A binder for this site on hemagglutinin/amebocyte aggregation factor, a protein from a ray-finned fish, faces a mixed chemical problem. Aromatic rings need nonpolar cover, yet they lie among acidic, basic and polar groups that are costly to bury without a partner.

Target: MKRASVIILLIAGVLANEKDLRWQNSYDQPLDFTCPPGQSISRIVSEHNNKHEDRVWDFACKATFASSTSCFTSAYVNDFDKPFIYQCPSHQVITGMNSYHENKHEDRRWKFTCCGSNNFCTDSCGWTNYVNWFDEAFTFEMPPNTYLVAVESYHENHHEDRRWRYQYCTKRQC

Starting antibody Fv: VH: EVQLVESGGGLIQPGGSLRLSCAASGLLLLFQYMSWVRQAPGKGLEWVSVLENNGKTYYAGSVKGRFTISRDNSKNTLYLQMNSLRAEDTAVYYCARITHHDAMDVWGQGTTVTVSS VL: DIQMTQSPSSLSASVGDRVTITCRASQSIYNYLNWYQQKPGKAPKLLIYAASSLQSGVPSRFSGSGSGTDFTLTISSLQPEDFATYYCQQLKSPKDITFGPGTKVDIK

Backbone model:
Amino acid sequence: MKRASVIILLIAGVLANEKDLRWQNSYDQPLDFTCPPGQSISRIVSEHNNKHEDRVWDFACKATFASSTSCFTSAYVNDFDKPFIYQCPSHQVITGMNSYHENKHEDRRWKFTCCGSNNFCTDSCGWTNYVNWFDEAFTFEMPPNTYLVAVESYHENHHEDRRWRYQYCTKRQC
Amino acid sequence: EVQLVESGGGLIQPGGSLRLSCAASGLLLLFQYMSWVRQAPGKGLEWVSVLENNGKTYYAGSVKGRFTISRDNSKNTLYLQMNSLRAEDTAVYYCARITHHDAMDVWGQGTTVTVSS
Amino acid sequence: DIQMTQSPSSLSASVGDRVTITCRASQSIYNYLNWYQQKPGKAPKLLIYAASSLQSGVPSRFSGSGSGTDFTLTISSLQPEDFATYYCQQLKSPKDITFGPGTKVDIK
Repeated sequence: MKRASVIILLIAGVLANEKDLRWQNSYDQPLDFTCPPGQSISRIVSEHNNKHEDRVWDFACKATFASSTSCFTSAYVNDFDKPFIYQCPSHQVITGMNSYHENKHEDRRWKFTCCGSNNFCTDSCGWTNYVNWFDEAFTFEMPPNTYLVAVESYHENHHEDRRWRYQYCTKRQC
Repeated sequence: EVQLVESGGGLIQPGGSLRLSCAASGLLLLFQYMSWVRQAPGKGLEWVSVLENNGKTYYAGSVKGRFTISRDNSKNTLYLQMNSLRAEDTAVYYCARITHHDAMDVWGQGTTVTVSS
Repeated sequence: DIQMTQSPSSLSASVGDRVTITCRASQSIYNYLNWYQQKPGKAPKLLIYAASSLQSGVPSRFSGSGSGTDFTLTISSLQPEDFATYYCQQLKSPKDITFGPGTKVDIK
């Protein structure tokens, strides 16, 4: 259970290699993650492995939409080794991420799922700084009443890794 | 209209402790890299510490073990706890925001710490 | 730790002069090099980031160049408000942030 695993990790302070995290991908394998219906991403966890020159990813989700949603998934937003920025359309938030890895590039191409709903609006948007240095593990957690709406990333060949930063917005009644 | 305002400087004896504050407006510290930089009278700029948005902290060798950088997200305030102060810690202390371009684009006006018998 | 040096340590120049300040890192910092201006009693002001990118609101007479270990700040036509101390800074990693010793630019 994702909630139980989080509590155990926080209480124990254990730096368990992958055992208590439910990684959504294996190294060099596709990542295909979508939040349950009505939810959006609330936490992003990632670790880098120098041997694979790749990352594993895990996510948490939070209740977001009270009514039916309208969702779409983008095309792949980047070429290998290239920077990208992807932003969901106005009043939509990111609910899923997909990527695949190619060994000759030691990098991934990404696409994102955006969802919105009637009476769900966002405003007061801002960007985080990069949540990681190259080769670092990271955990990024959304504060209450903030929602993930955009992603920016760039790659550096001498690290064969990416830095990640996120755009958040607050919810507003509309 | 991002602003950083330092406070808490003053005169302290060697071996003493002092806590500096940096109140932020126009940005959420939770999502930023923040740094302390100091400047001794008539000297150049010296990096002191950084706090990453993910909570990781790093320190210059001259202050490691004596200084602690932290934040209180509910008050949107950065802190520098300075213990075992020495005469060479006498300086103006600035807080600064590190941008996603890895540069310090917003600085406070500084607060002065004087360590003297 | 990455050591940063600057040359010259000070210079005197007249309004309208072209001013060049150099900065050297003890190891490659790629383009993670920033330039700051500081006037007496004031906080530093960012001029250039990523070796050559002009910060918003900074006059175009300021430019930066270089990569790896050798970097240059150029003021194409010195103005009265440019008399200040200039610092380079490496920020290749948050684990080790280093400022150069500074270059003071005085009126001749």

Numbering is sequential along each chain. Each variant is compared with the template, the best design so far. All structures and binding effects are model predictions, and experiments might disagree.

## Variant 1: heavy-chain D102T

D102T in CDR-H3 is flagged as a predicted affinity loss. The aspartate forms a salt bridge with target R163; with threonine, the complex cannot be placed reliably. A short, neutral side chain probably cannot replace that charge pairing.

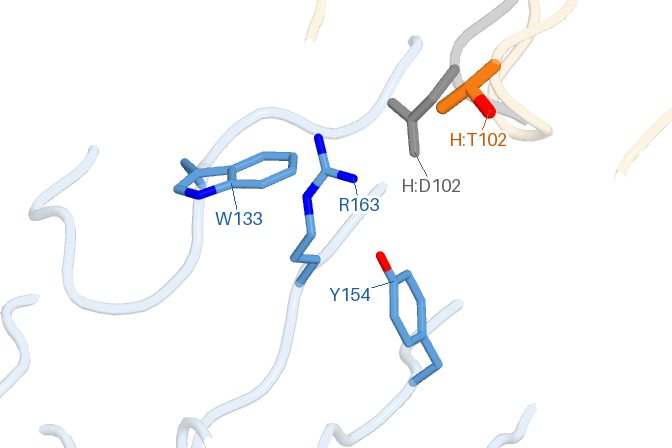
Heavy-chain D102T beside target W133, Y154 and R163, with the old side chain gray, the new one orange and target residues blue. These views use one predicted model apiece and draw its polar contacts as dashes; the description keeps to bonds found in a majority of the models.

## Variant 2: light-chain L91W

The computed effect of L91W in CDR-L3 is unfavorable for binding. Leucine grazes target W133 and tryptophan packs against it, but heavy-chain N53 loses its hydrogen bond to the target Y130 backbone. Added bulk may disturb the fit elsewhere.

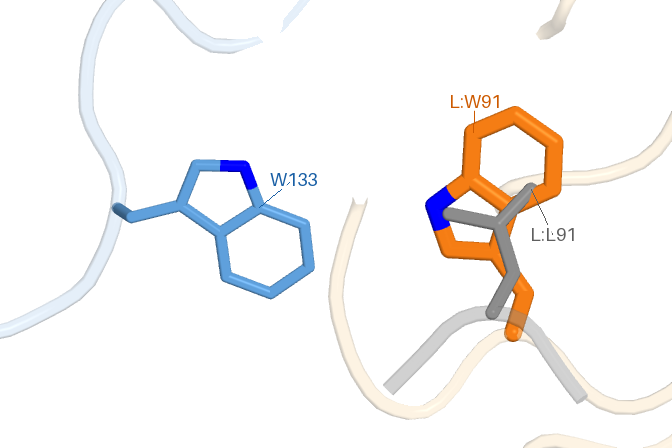
Light-chain L91W beside target W133.

## Variant 3: heavy-chain L28I

In the model, L28I in CDR-H1 leaves the binder about as sticky as before. Both isomers rest against target Y168, so branching seems to matter little here. The template keeps leucine.

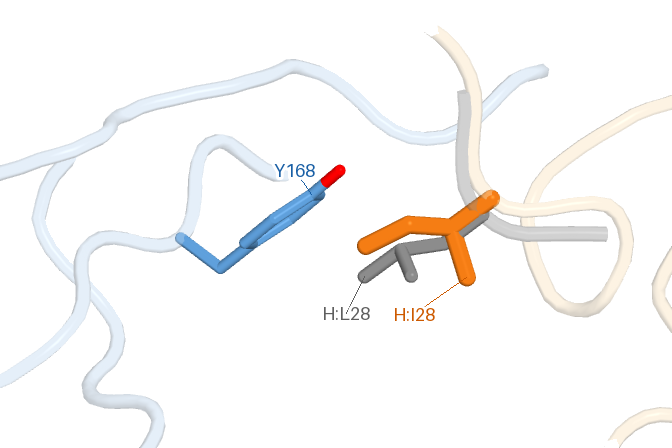
Heavy-chain L28I beside target Y168.

## Variant 4: light-chain P94S

P94S in CDR-L3 registers as a predicted affinity loss. Proline lies against target W133, whereas serine hardly reaches it, and heavy-chain Y58 loses its hydrogen bond to target E136. Both losses may contribute.

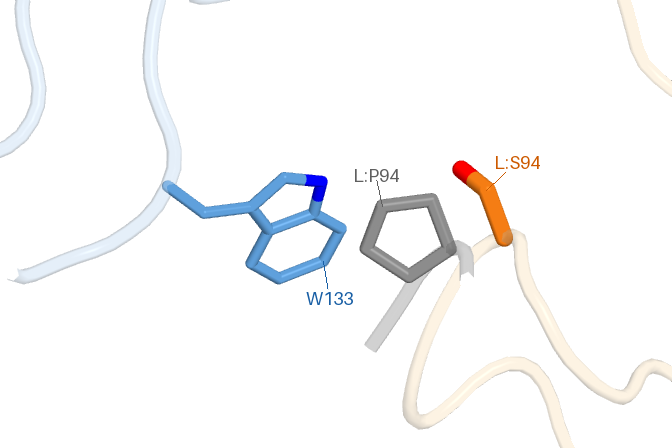
Light-chain P94S beside target W133.

## Variant 5: heavy-chain N54R, K56E and I98L

N54R and K56E in CDR-H2, with I98L in CDR-H3, have a strongly unfavorable computed effect. In the template, N54 hydrogen-bonds to the target V131 backbone, K56 pairs with target E136, and the I98 backbone bonds to target N129. No dependable binding mode emerges. Repulsion between the new glutamate and E136 is plausible, but is not tested alone.

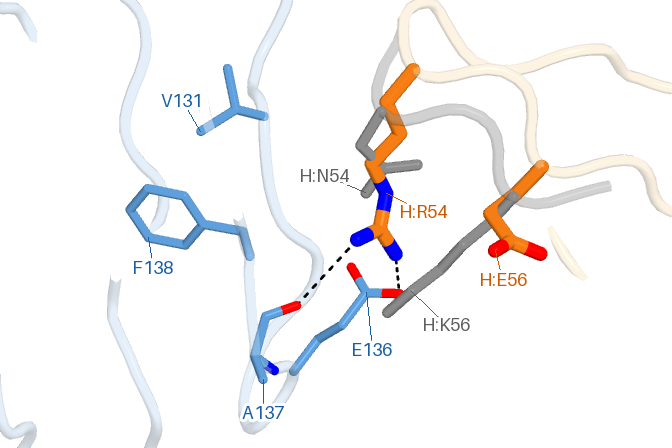
Heavy-chain N54R and K56E near target V131, E136, A137 and F138.

## Variant 6: light-chain P94E

P94E leaves predicted stickiness roughly unchanged. Glutamate gives up proline's contact with target W133, and the binder shifts. Heavy-chain L28 and Q32 gain hydrogen bonds to target Y168 and W127, while the Y58 bond and D102 salt bridge disappear. Heavy-chain E52 also moves away from the like-charged target E136. These changes may cancel, and proline stays.

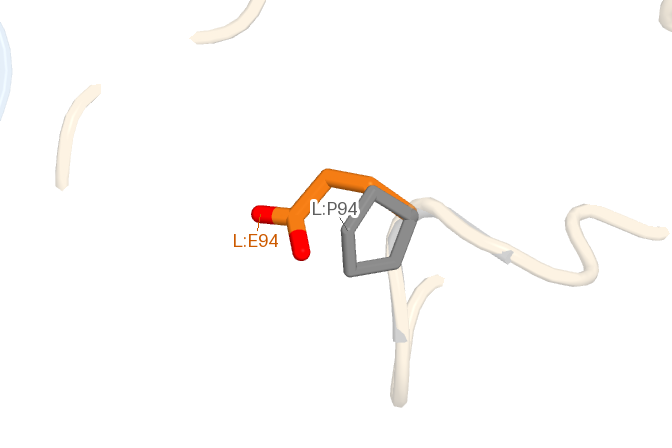
Light-chain P94E, with the old binder laid onto the new pose and no target residue close enough to draw.

## Variant 7: light-chain Y30H

Y30H in CDR-L1 is flagged as a predicted affinity loss. Tyrosine leans on target H158, while histidine leaves the binder's placement uncertain. The contacts do not show why.

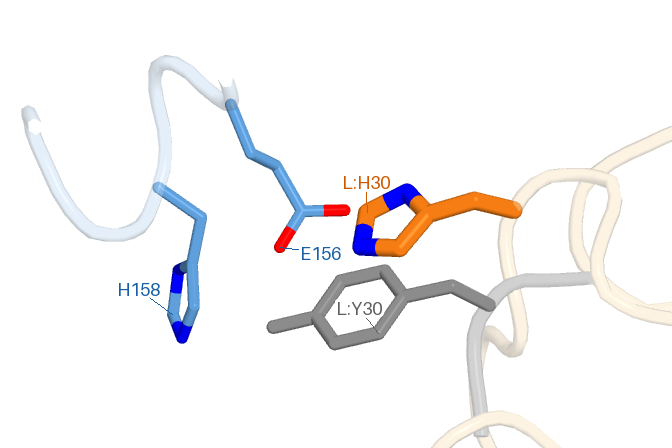
Light-chain Y30H beside target E156 and H158.

## Variant 8: heavy-chain F31L and Y33S, light-chain L91G

F31L and Y33S in CDR-H1, with light-chain L91G, are computed to be strongly unfavorable. F31 nestles among target T128, F140, P143 and Y168; Y33 covers N129, Y130 and W133; L91 brushes W133. The variant finds no convincing fit. Shrinking all three may remove too much surface at once.

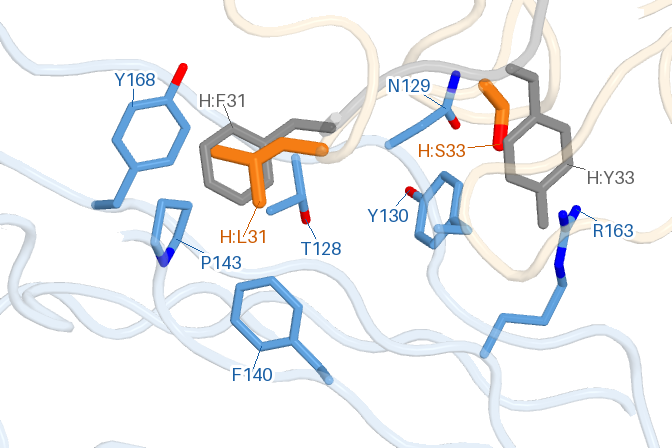
Heavy-chain F31L and Y33S near target N129, Y130, F140, P143 and Y168.

## Variant 9: heavy-chain L30I, Q32R and T99P

L30I and Q32R in CDR-H1, with T99P in CDR-H3, make the modelled binder far less sticky. L30 contacts target P143, Q32 skims W127 and N129, and the T99 backbone hydrogen-bonds to N129. The variant cannot be positioned reliably. Proline lacks a backbone NH and could distort CDR-H3, though any of the replacements may be responsible.

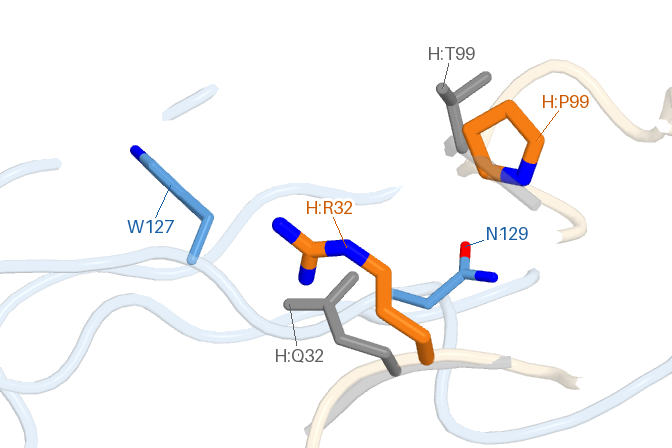
Heavy-chain Q32R and T99P near target W127 and N129.

## Variant 10: heavy-chain F31M

F31M registers as a predicted affinity gain. Methionine keeps the packing against target T128, P143 and Y168 and the backbone hydrogen bond with N129, but drops F140. A flexible nonpolar chain may settle here more easily than a rigid ring, although the contacts alone do not explain the gain. This variant becomes the template.

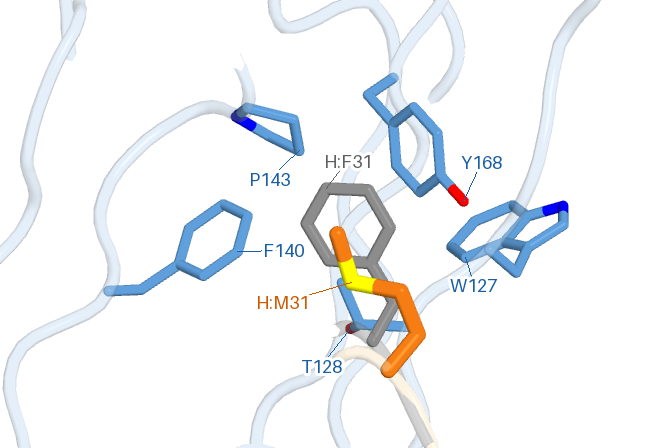
Heavy-chain F31M among target T128, F140, P143 and Y168.

## Variant 11: heavy-chain L28Q

The computed effect of L28Q is unfavorable. In the new template leucine only grazes target Y168, as does glutamine. Since isoleucine was tolerated earlier, the position may prefer a nonpolar side chain.

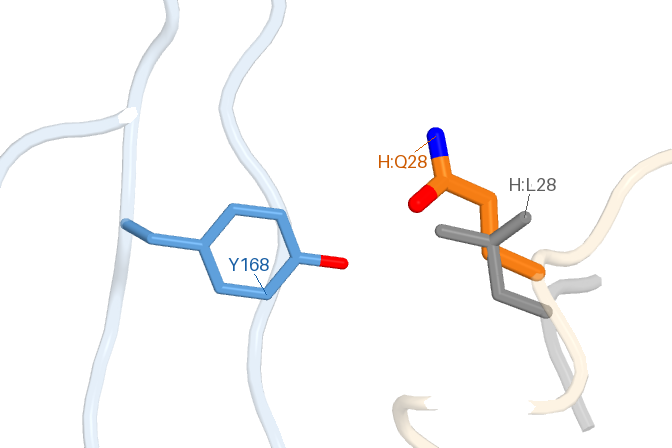
Heavy-chain L28Q beside target Y168.

## Variant 12: heavy-chain N53Y, I98L and D102Y

N53Y in CDR-H2, with I98L and D102Y, renders the binder much less sticky in the model. N53 bonds to the backbone of target N129 and Y130, I98 bonds to N129, and D102 now lies against W133 while pairing with R163. No credible arrangement remains. Losing the charge and adding two large rings could both matter.

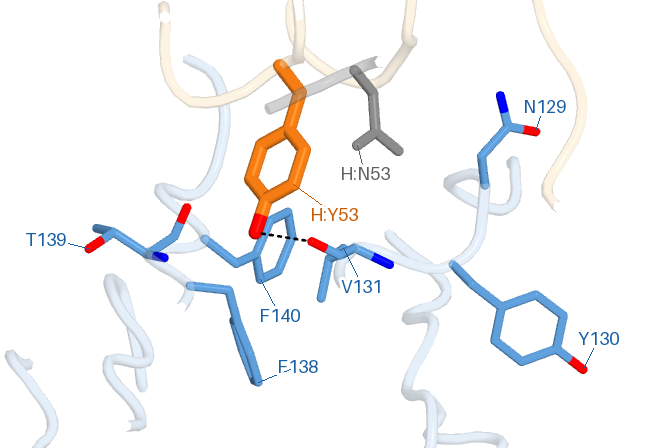
Heavy-chain N53Y near target N129, Y130, V131 and F140.

## Variant 13: heavy-chain Y33L, N54V and H100W

Y33L and N54V, with H100W in CDR-H3, are flagged as a large predicted affinity loss. Y33 hydrogen-bonds to the target Y130 backbone, N54 lightly touches V131 and E136, and H100 sits against Y130 and R165. The variant's position is unresolved. Tryptophan may crowd the histidine's space, but its effect is not isolated.

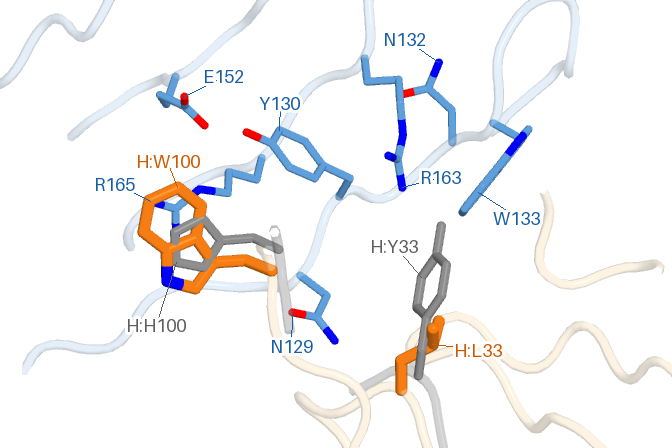
Heavy-chain H100W and Y33L near target N129, Y130, W133 and R165.

## Variant 14: heavy-chain Y33D, N53S and D102E

Together, Y33D, N53S and D102E have a strongly unfavorable computed effect. The original residues engage target N129, Y130, W133 and R163; the replacements yield no trustworthy complex. Glutamate preserves charge but changes reach, and aspartate at 33 may bury a charge. Either could contribute.

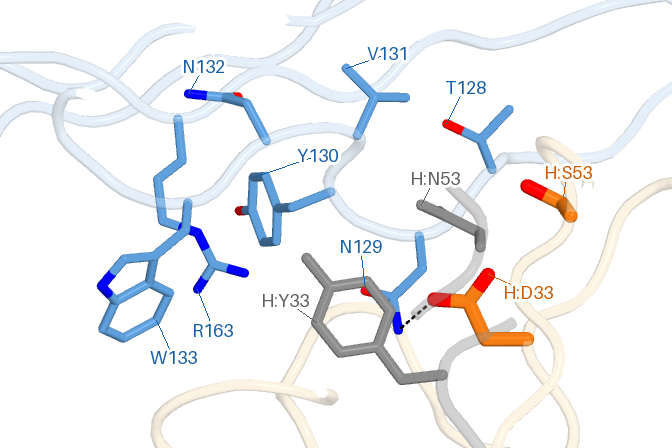
Heavy-chain Y33D and N53S near target N129, Y130, W133 and R163.

## Variant 15: heavy-chain N54L and Y58S, light-chain S93N

N54L and Y58S in CDR-H2, with S93N in CDR-L3, lower predicted stickiness. Leucine turns a glancing contact with target V131 into packing, but serine loses tyrosine's hydrogen bond to E136. Light-chain 93 still just brushes target W133, and heavy-chain D102 stops packing there. The losses apparently outweigh the gain.

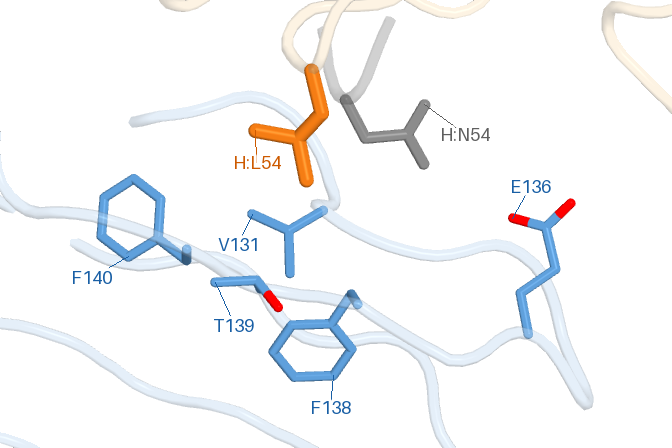
Heavy-chain N54L near target V131, E136 and F138.

## Variant 16: light-chain S93D

S93D registers as a predicted affinity loss. Aspartate presses against target W133, which serine only skims, while heavy-chain D102 again loses its contact with that ring. A carboxylate probably makes poor cover for an aromatic surface.

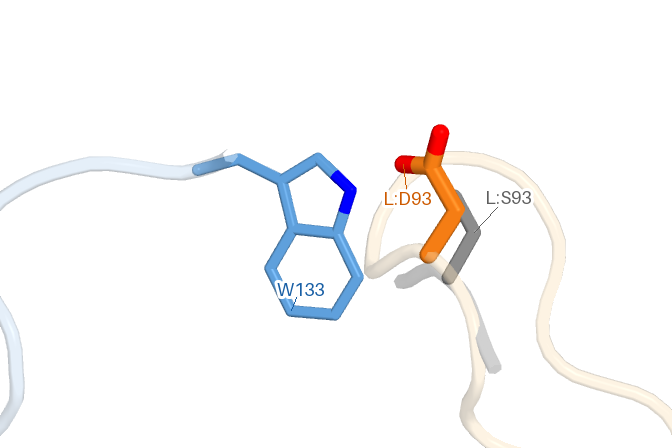
Light-chain S93D beside target W133.

## Variant 17: heavy-chain Y33T and N53V, light-chain Y30G

The computed effect of heavy-chain Y33T and N53V with light-chain Y30G is strongly favorable. Threonine trades tyrosine's broad packing and backbone bond for a hydrogen bond to target N129. Valine replaces asparagine's hydrogen bonds with packing on N129 and V131, and glycine abandons H158.

Elsewhere in the heavy chain, M31 reaches target F140, N54 bonds to E136, and the H100 backbone bonds to N129, though K56 loses its salt bridge. Smaller side chains may let the loops seat more closely, but no single replacement can take the credit. All three are kept.

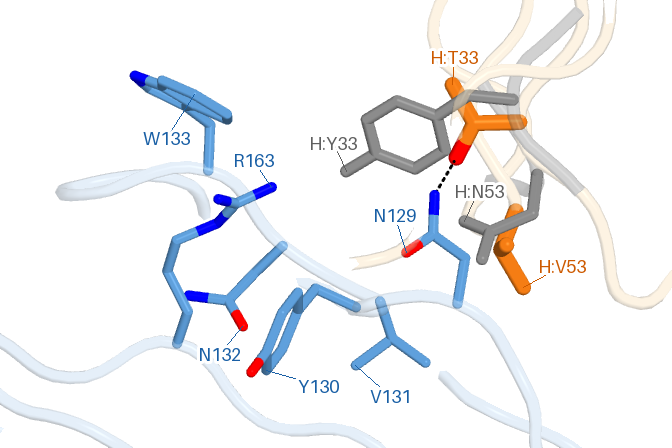
Heavy-chain Y33T and N53V near target N129, Y130, V131 and W133.

## What this target wants

Variant 17 is the best design, carrying heavy-chain F31M, Y33T and N53V and light-chain Y30G. It is predicted to bind far better than the start, with moderate confidence in its interface.

Final design: VH: EVQLVESGGGLIQPGGSLRLSCAASGLLLLMQTMSWVRQAPGKGLEWVSVLEVNGKTYYAGSVKGRFTISRDNSKNTLYLQMNSLRAEDTAVYYCARITHHDAMDVWGQGTTVTVSS VL: DIQMTQSPSSLSASVGDRVTITCRASQSIGNYLNWYQQKPGKAPKLLIYAASSLQSGVPSRFSGSGSGTDFTLTISSLQPEDFATYYCQQLKSPKDITFGPGTKVDIK

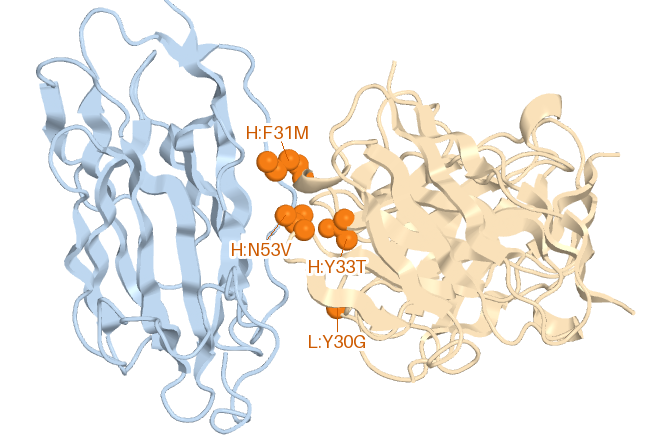
The final complex, with the target pale blue, the binder pale orange and side chains that differ from the start as orange spheres.

The predictions favor a binder organized around target N129, which hydrogen-bonds with heavy-chain T33 and the backbones of M31, I98 and H100. They favor flexible, nonpolar methionine at heavy-chain 31 and, in combination, compact branched residues at 33 and 53 with glycine at light-chain 30. Heavy-chain 28 appears to suit an aliphatic residue.

Around this center, the favored design keeps heavy-chain D102 opposite target R163, H100 against Y130 and R165, and N54 and Y58 as hydrogen-bond donors to E136. Light-chain Y32 bonds to target Y154 and E156, and P94 covers W133.

The predictions discourage neutralizing heavy-chain D102 or putting extra bulk at light-chain 91 or an acid at 93, beside target W133. A new contact there can cost an existing one elsewhere.